# Designing a minibinder for an EthD domain-containing protein

The target is an EthD domain-containing protein from a Dehalococcoidia bacterium.

Target sequence: MAGPTGRAILIVTTDPSPEWEDELNRWYDEEHIIDELERVPGVVSARRFVSAPQVRDAVFGDRAAPAVFPHYLAIFELETEDVLHSPEYQAFMNNPTEWGRRVVPNVPLSVLVYRQIYPEQGFATRG

Starting binder: DDDDDDLDADVSESSVQFFLPHLRQAIKQGFTISSRSFQYGDTPMVKITLETSSGDSQFLFLPEKVFRVVMRRLAKELQ

In silico complex, binder last:
Amino acid sequence: MAGPTGRAILIVTTDPSPEWEDELNRWYDEEHIIDELERVPGVVSARRFVSAPQVRDAVFGDRAAPAVFPHYLAIFELETEDVLHSPEYQAFMNNPTEWGRRVVPNVPLSVLVYRQIYPEQGFATRG
Amino acid sequence: DDDDDDLDADVSESSVQFFLPHLRQAIKQGFTISSRSFQYGDTPMVKITLETSSGDSQFLFLPEKVFRVVMRRLAKELQ
């Protein structure tokens, strides 16, 4: 069954040390994302990305080089930003797993929230 | 004190350098910077909130020991 189209996104970025990179990736892929999707109503989807500086530089040249940006990015699609105030989201964040307790203190985390403005719903697709 | 800096030697330089640019930009743009301590499991953590005049926020999450190093370095840059 197709879930509802989200109207907000939560962006989580990190740039782990080499020591923690593999553990972070495994924790996110095998536990954290799955738990968030299962435990928090209103989290519609999640995807993880790694930066592609070689492609960016090849396409946009040296002028496209940013100052500093994180190596990993996760996007969680939310029905609305109000999901982050829900009791389920708060419980999710306040009751970490054993694995999360090992990883989170050892990786830097930045969080942004954005609200969809175009299109008003769904996705712009090929016409 | 300088001795406290030595005791924080196990704080990753890469972690500190992850957070400093966000704080520098927030100061440059006049954002409100606030922080709140919390526990993540058994680890004392800090949430830094960078808030625009419109009320939009970015959050940074870091262990309290990393926060102390970051804020000390930021204070030195501002003198």

All structures and outcomes here are computed rather than measured, so real binding may differ.

## Binder helix 2 and the strands

Q: What do the binder mutations Y40Q and S57F do to the starting design?

A: Predicted binding is far weaker. Binder Tyr40 originally lies against target Pro96, Gly100, Arg101 and Val104, while Ser57 grazes target Leu112. The candidate cannot be placed reliably, so its contacts are unknown.

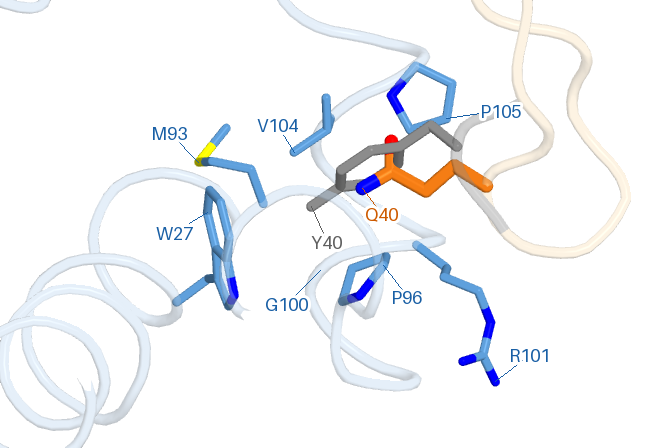
Y40Q near target Pro96, Gly100, Arg101 and Val104, with the old side chain gray, the new one orange and target residues blue. Throughout, dashed lines are the polar contacts of just the one model drawn; the text follows the consensus of the predictions, so the two can differ.

Q: How does F19I with Y40P fare?

A: Computed binding goes down. Binder Ile19 keeps the contact with target Pro108, but Pro40 only brushes target Pro96. Proline probably cannot span the surface that tyrosine covers.

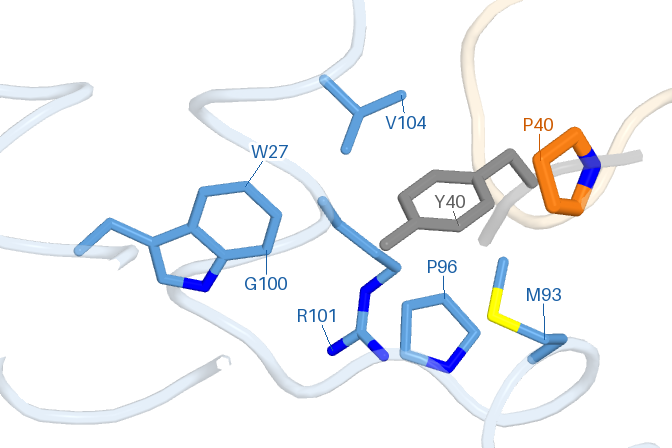
Y40P beside target Pro96, Gly100, Arg101 and Val104.

Q: What follows from S15L, Q58L and F61H?

A: They are expected to reduce affinity greatly. Binder Leu15 gains packing against target Asn106, Val107 and Pro108, but Leu58 cannot make Gln58's hydrogen bond to target Ser110. Binder His61 keeps the backbone bond to target Leu109 while leaving Val111, and several contacts elsewhere disappear.

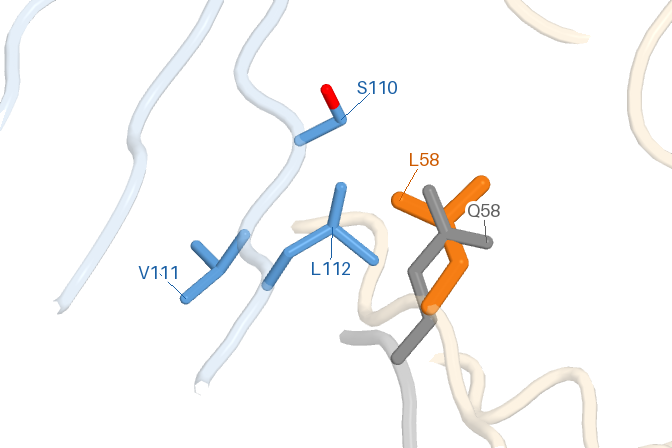
Q58L with target Ser110, Val111 and Leu112.

Q: What about Y40M with Q58R?

A: Predicted binding is weaker. Binder Arg58 preserves glutamine's contacts, whereas Met40 reaches target Pro96 and Val104 but misses Gly100 and Arg101. A flexible chain may cover this patch less well than a flat ring.

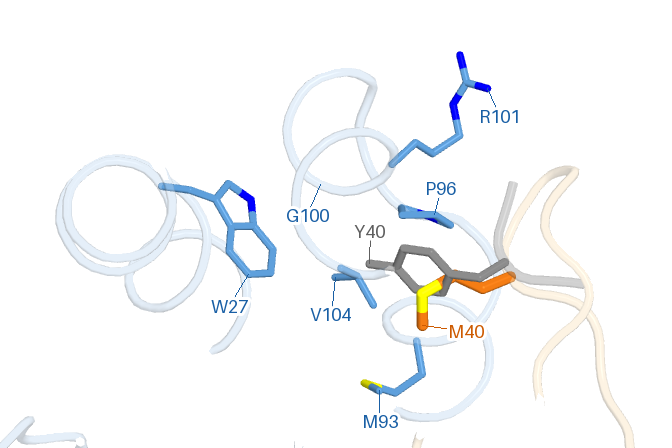
Y40M near target Pro96, Gly100, Arg101 and Val104.

Q: How do Y40F and F61Y compare with the running best?

A: Computed binding is about the same, so the starting design stays. Both binder rings keep their contacts, suggesting that Tyr40's hydroxyl matters less than its ring.

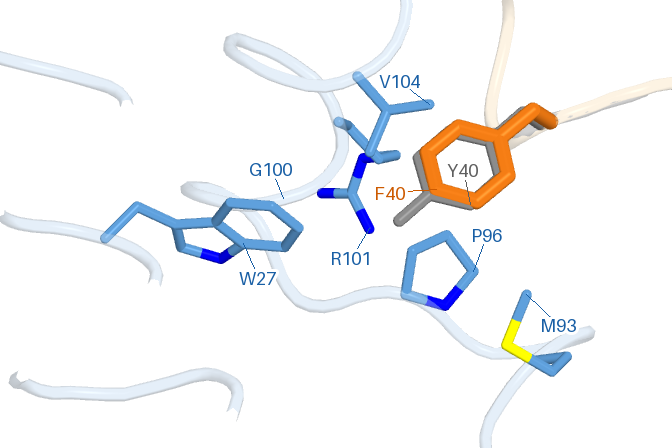
Y40F beside target Pro96, Gly100, Arg101 and Val104.

Q: What happens with F18Q and F19T?

A: Computed binding drops sharply. Binder Phe18 nestles among target Thr13, Thr14, Asp15, Pro70, Pro108, Leu109 and Ser110; Gln18 retains only Asp15 and Pro108. Binder Thr19 hardly reaches target Pro108. These smaller, polar residues probably bury less surface.

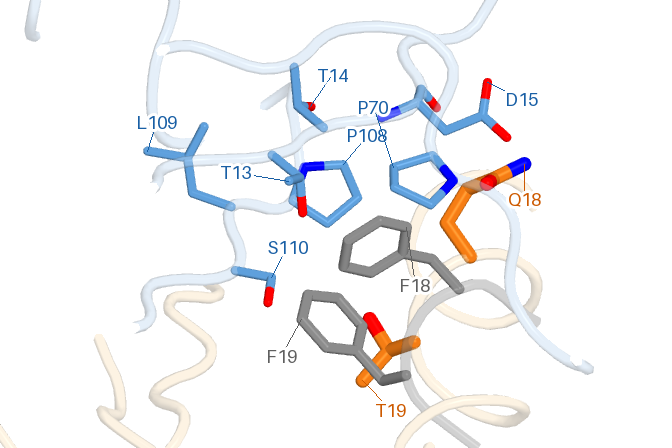
F18Q and F19T near target Thr13, Asp15, Pro70 and Pro108.

Q: What do Y40F, G41P and F61M do together?

A: This candidate is expected to reduce affinity. Binder Pro41 settles against target Pro96 and Arg101, but Phe40 lacks the contacts with target Gly100 and Arg101, and Met61 loses target Val111. Since Phe40 keeps its contacts in the earlier candidate, the rigid proline may be shifting the ring.

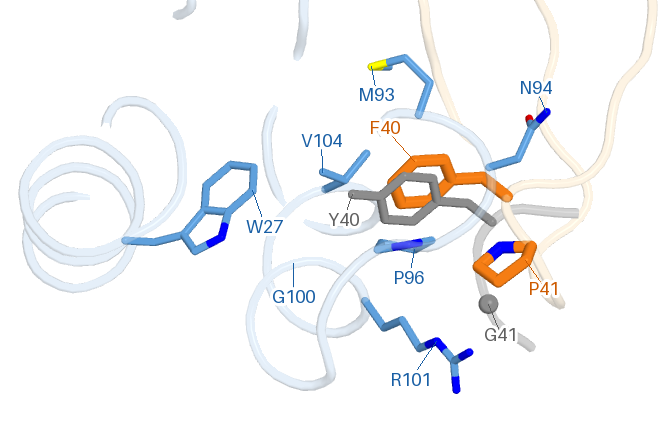
Y40F and G41P with target Pro96, Gly100 and Arg101.

Q: And F18I with H22S?

A: Predicted binding is much weaker, and no dependable arrangement of the complex emerges. Binder His22 only skims target Ser110 beforehand, so losing the well-surrounded Phe18 ring is the likelier cause.

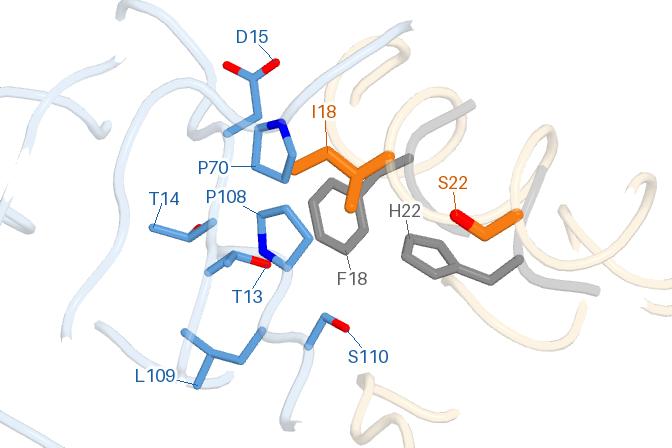
F18I and H22S near target Thr13, Pro70, Pro108 and Ser110.

## Binder strand 3 and the periphery

Q: What comes of S14T, K28R and F61I?

A: Predicted binding is stronger, and this candidate becomes the running best. With its extra methyl group, binder Thr14 rests against target Ser17, which serine only grazes. Binder Ile61 keeps the backbone bond to target Leu109 but loses Val111, and Arg28 makes no lasting contact. No mutation can be credited alone.

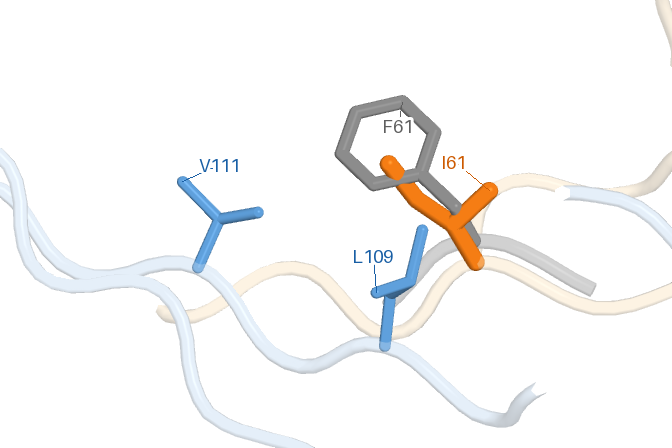
F61I beside target Leu109 and Val111.

Q: How does S54R with P63N fare?

A: The pair is expected to enhance affinity, and both join the running best. Binder Asn63 still lies against target Pro105 and adds a hydrogen bond to its backbone, which proline cannot donate. Binder Met45 also gains target Val104. Arg54 has no stable partner, making Asn63 the more plausible contributor.

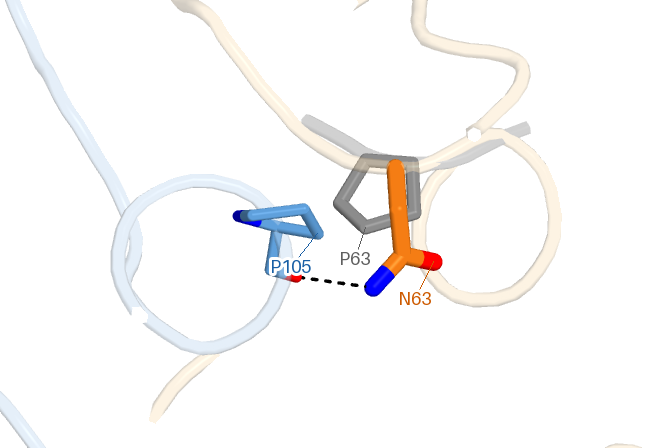
P63N beside target Pro105.

Q: What happens with Q25E and V66L?

A: Computed binding hardly moves, and neither mutation is kept. Neither binder position holds a contact with the target, before or after.

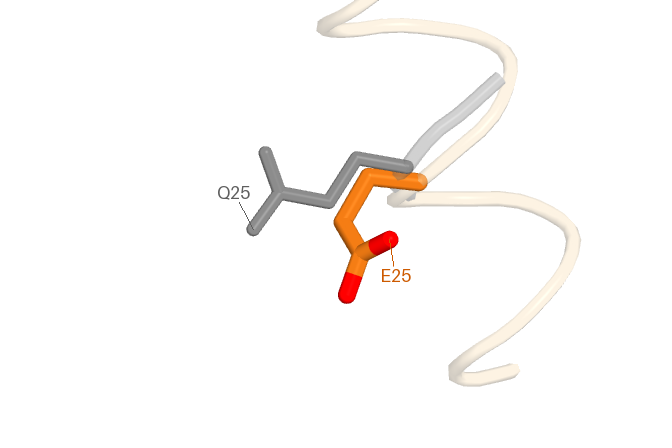
Q25E, with no target residue close enough to show.

Q: What about D1H with P21G?

A: Predicted binding is similar, so the running best stands. Binder position 1 stays off the interface. Gly21 mostly gives up proline's contact with target Val68, and binder Phe18 loses target Thr13, apparently at little cost.

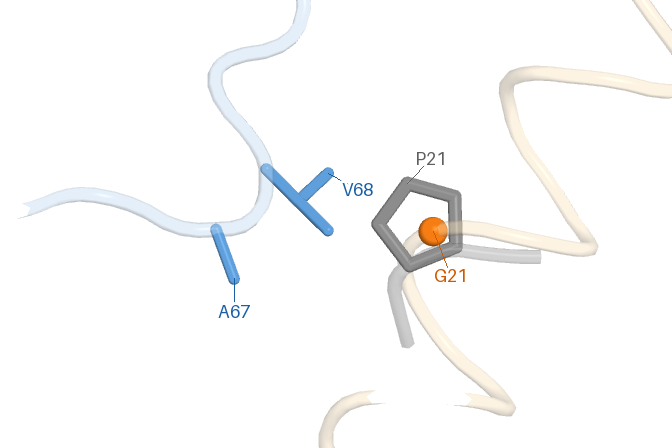
P21G near target Ala67 and Val68.

## Around target Pro105 and Pro108

Q: What follows from S15N and T43P?

A: Computed binding goes down. Binder Asn15 stays on target Pro108 and adds a hydrogen bond to the backbone of target Asn106. However, binder Pro43 loses threonine's contact with target Pro105, and Tyr40 slips off target Gly100 and Pro105.

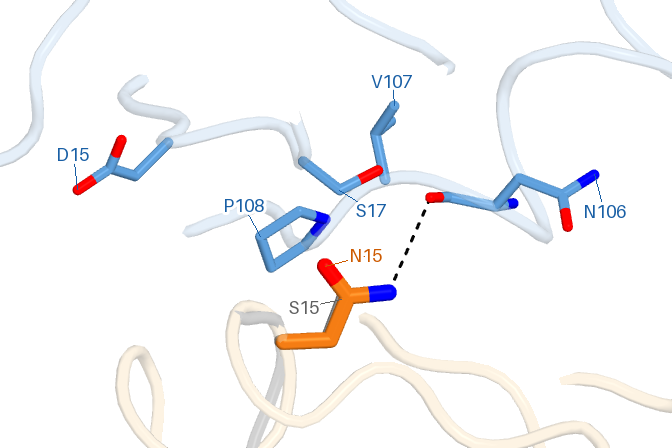
S15N with target Asn106, Val107 and Pro108.

Q: How do T14D, M45D and L60A fare?

A: They are expected to reduce affinity severely. The replaced binder residues touch target Ser17 (Thr14), Val104 and Pro105 (Met45), and Ser110 (Leu60). The new complex is too uncertain to interpret, though a charge beside nonpolar Val104 and Pro105 could be costly.

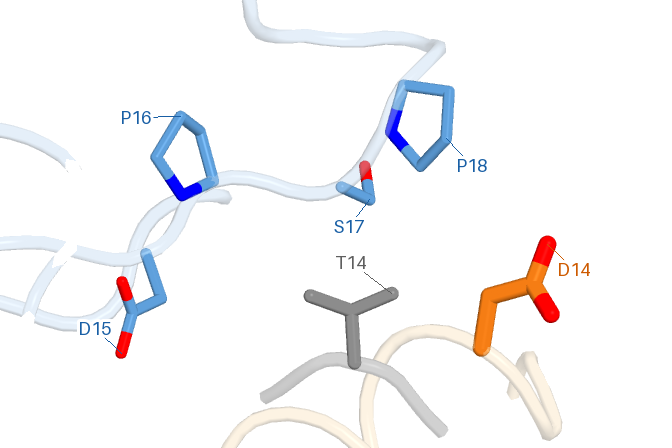
T14D near target Asp15, Pro16, Ser17 and Pro18.

Q: What if S15N is paired with R68K?

A: Predicted binding is essentially unchanged, and neither is carried forward. Binder Asn15 again bonds to target Asn106, while position 68 has no regular partner. This points to T43P as the likely problem in the earlier pairing, and suggests that an added hydrogen bond need not help.

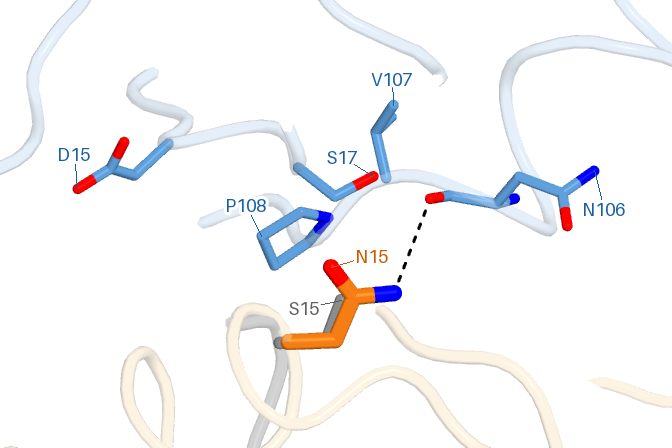
S15N beside target Asn106 and Pro108.

## The paired strand and the aromatic side chains

Q: What do Q58M, F59H and I61T do?

A: Computed binding falls steeply. The binder's backbone bonds to target Val111 and Leu109 survive, but His59 and Thr61 no longer pack against those residues, and Met58 lacks the hydrogen bond to target Ser110. Backbone pairing alone seems insufficient.

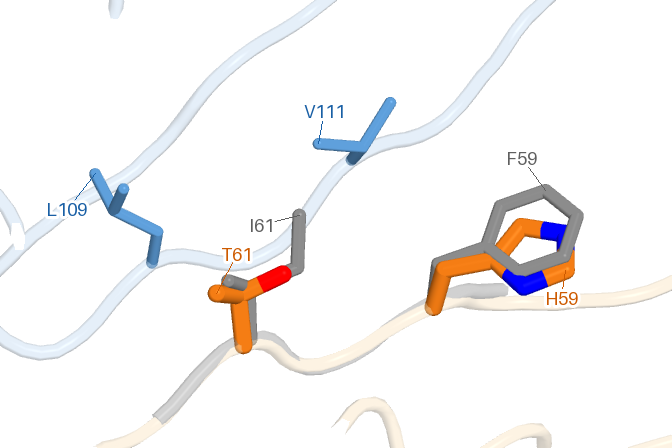
I61T and F59H with target Leu109 and Val111.

Q: What comes of F18A, Y40F and F59L?

A: Predicted binding is far weaker. Binder Ala18 touches only target Pro108, and Leu59 keeps its backbone bond to target Val111 but loses the packing. Binder Phe40 retains tyrosine's contacts, so the other mutations are the likelier causes.

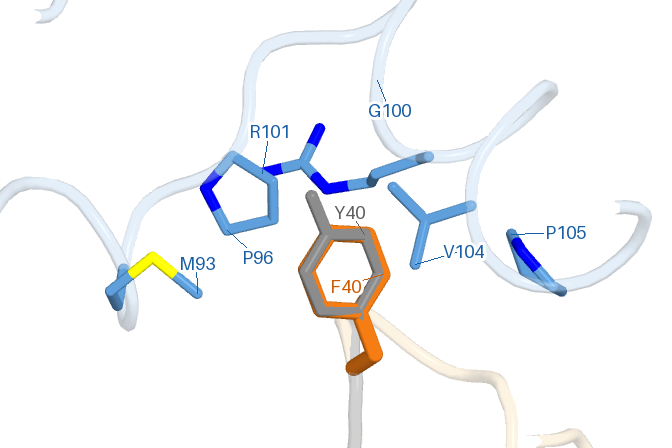
Y40F near target Pro96, Gly100, Arg101, Val104 and Pro105.

Q: And F18T with F59W?

A: A large loss of affinity is expected. Binder Trp59 preserves both interactions with target Val111, whereas Thr18 reaches only target Pro108. Threonine is probably too small to fill phenylalanine's place.

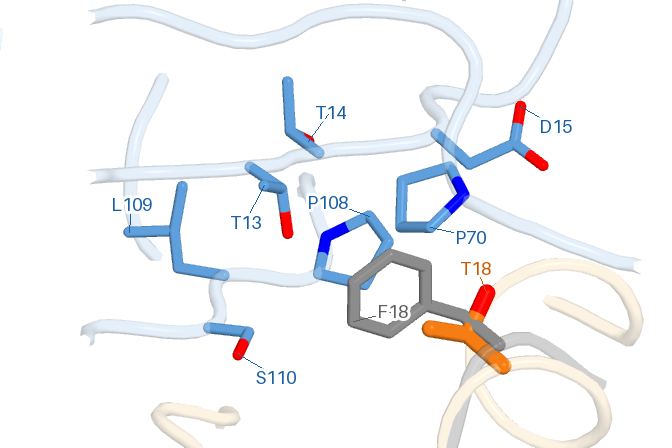
F18T among target Thr13, Asp15, Pro70 and Pro108.

Q: What happens with F19Y, Y40W and L60K?

A: Computed binding goes down sharply. Binder Tyr19 and Trp40 add hydrogen bonds to the backbones of target Leu109 and Gly100, and Trp40 trades target Arg101 for Met93. Binder Lys60 bonds to target Ser110, while Gln58 loses its bond there. Burying polar groups may cost more than the new bonds return, but the contacts do not settle this.

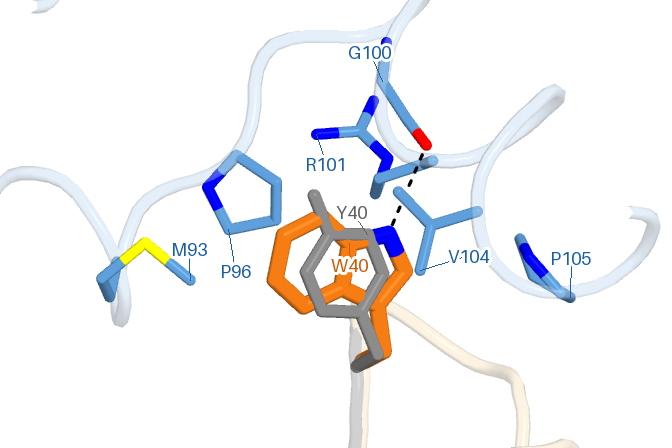
Y40W beside target Met93, Pro96, Gly100 and Arg101.

## What this target wants from a binder

The best design overall carries S14T, K28R, S54R, F61I and P63N, and its predicted binding is far stronger than the starting design's.

Final binder: DDDDDDLDADVSETSVQFFLPHLRQAIRQGFTISSRSFQYGDTPMVKITLETSRGDSQFLILNEKVFRVVMRRLAKELQ

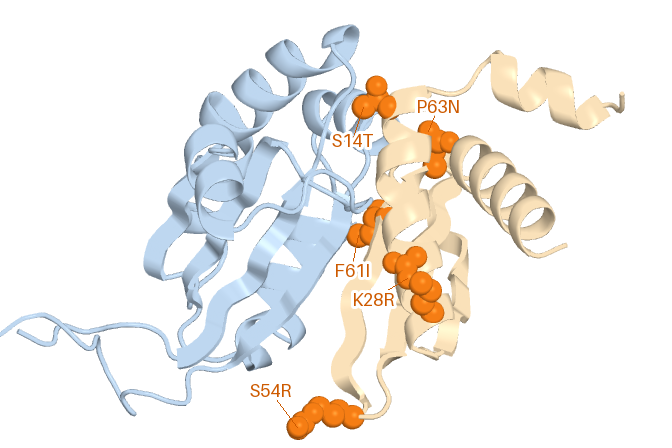
The final complex, with the target pale blue, the binder pale orange and the changed side chains as orange spheres.

The predictions favor two aromatic anchors on the binder: Phe18 among target Thr13, Pro70 and Pro108, and tyrosine or phenylalanine at position 40 across target Pro96, Gly100, Arg101 and Val104.

They also favor a binder strand paired with target Leu109 and Val111, with nonpolar side chains at positions 59 to 61 and a hydrogen-bonding residue such as Gln58 facing target Ser110. Near target Pro105, the preferred binder has Thr43, nonpolar Met45 and the hydrogen-bond donor Asn63. Binder Thr14, Ile61 and Asn63 all accompany predicted gains, though none is tested alone.

The predictions argue against shrinking either anchor, putting proline at binder positions 40, 41 or 43, and replacing nonpolar packing residues with charged or strongly polar ones, even where that adds hydrogen bonds.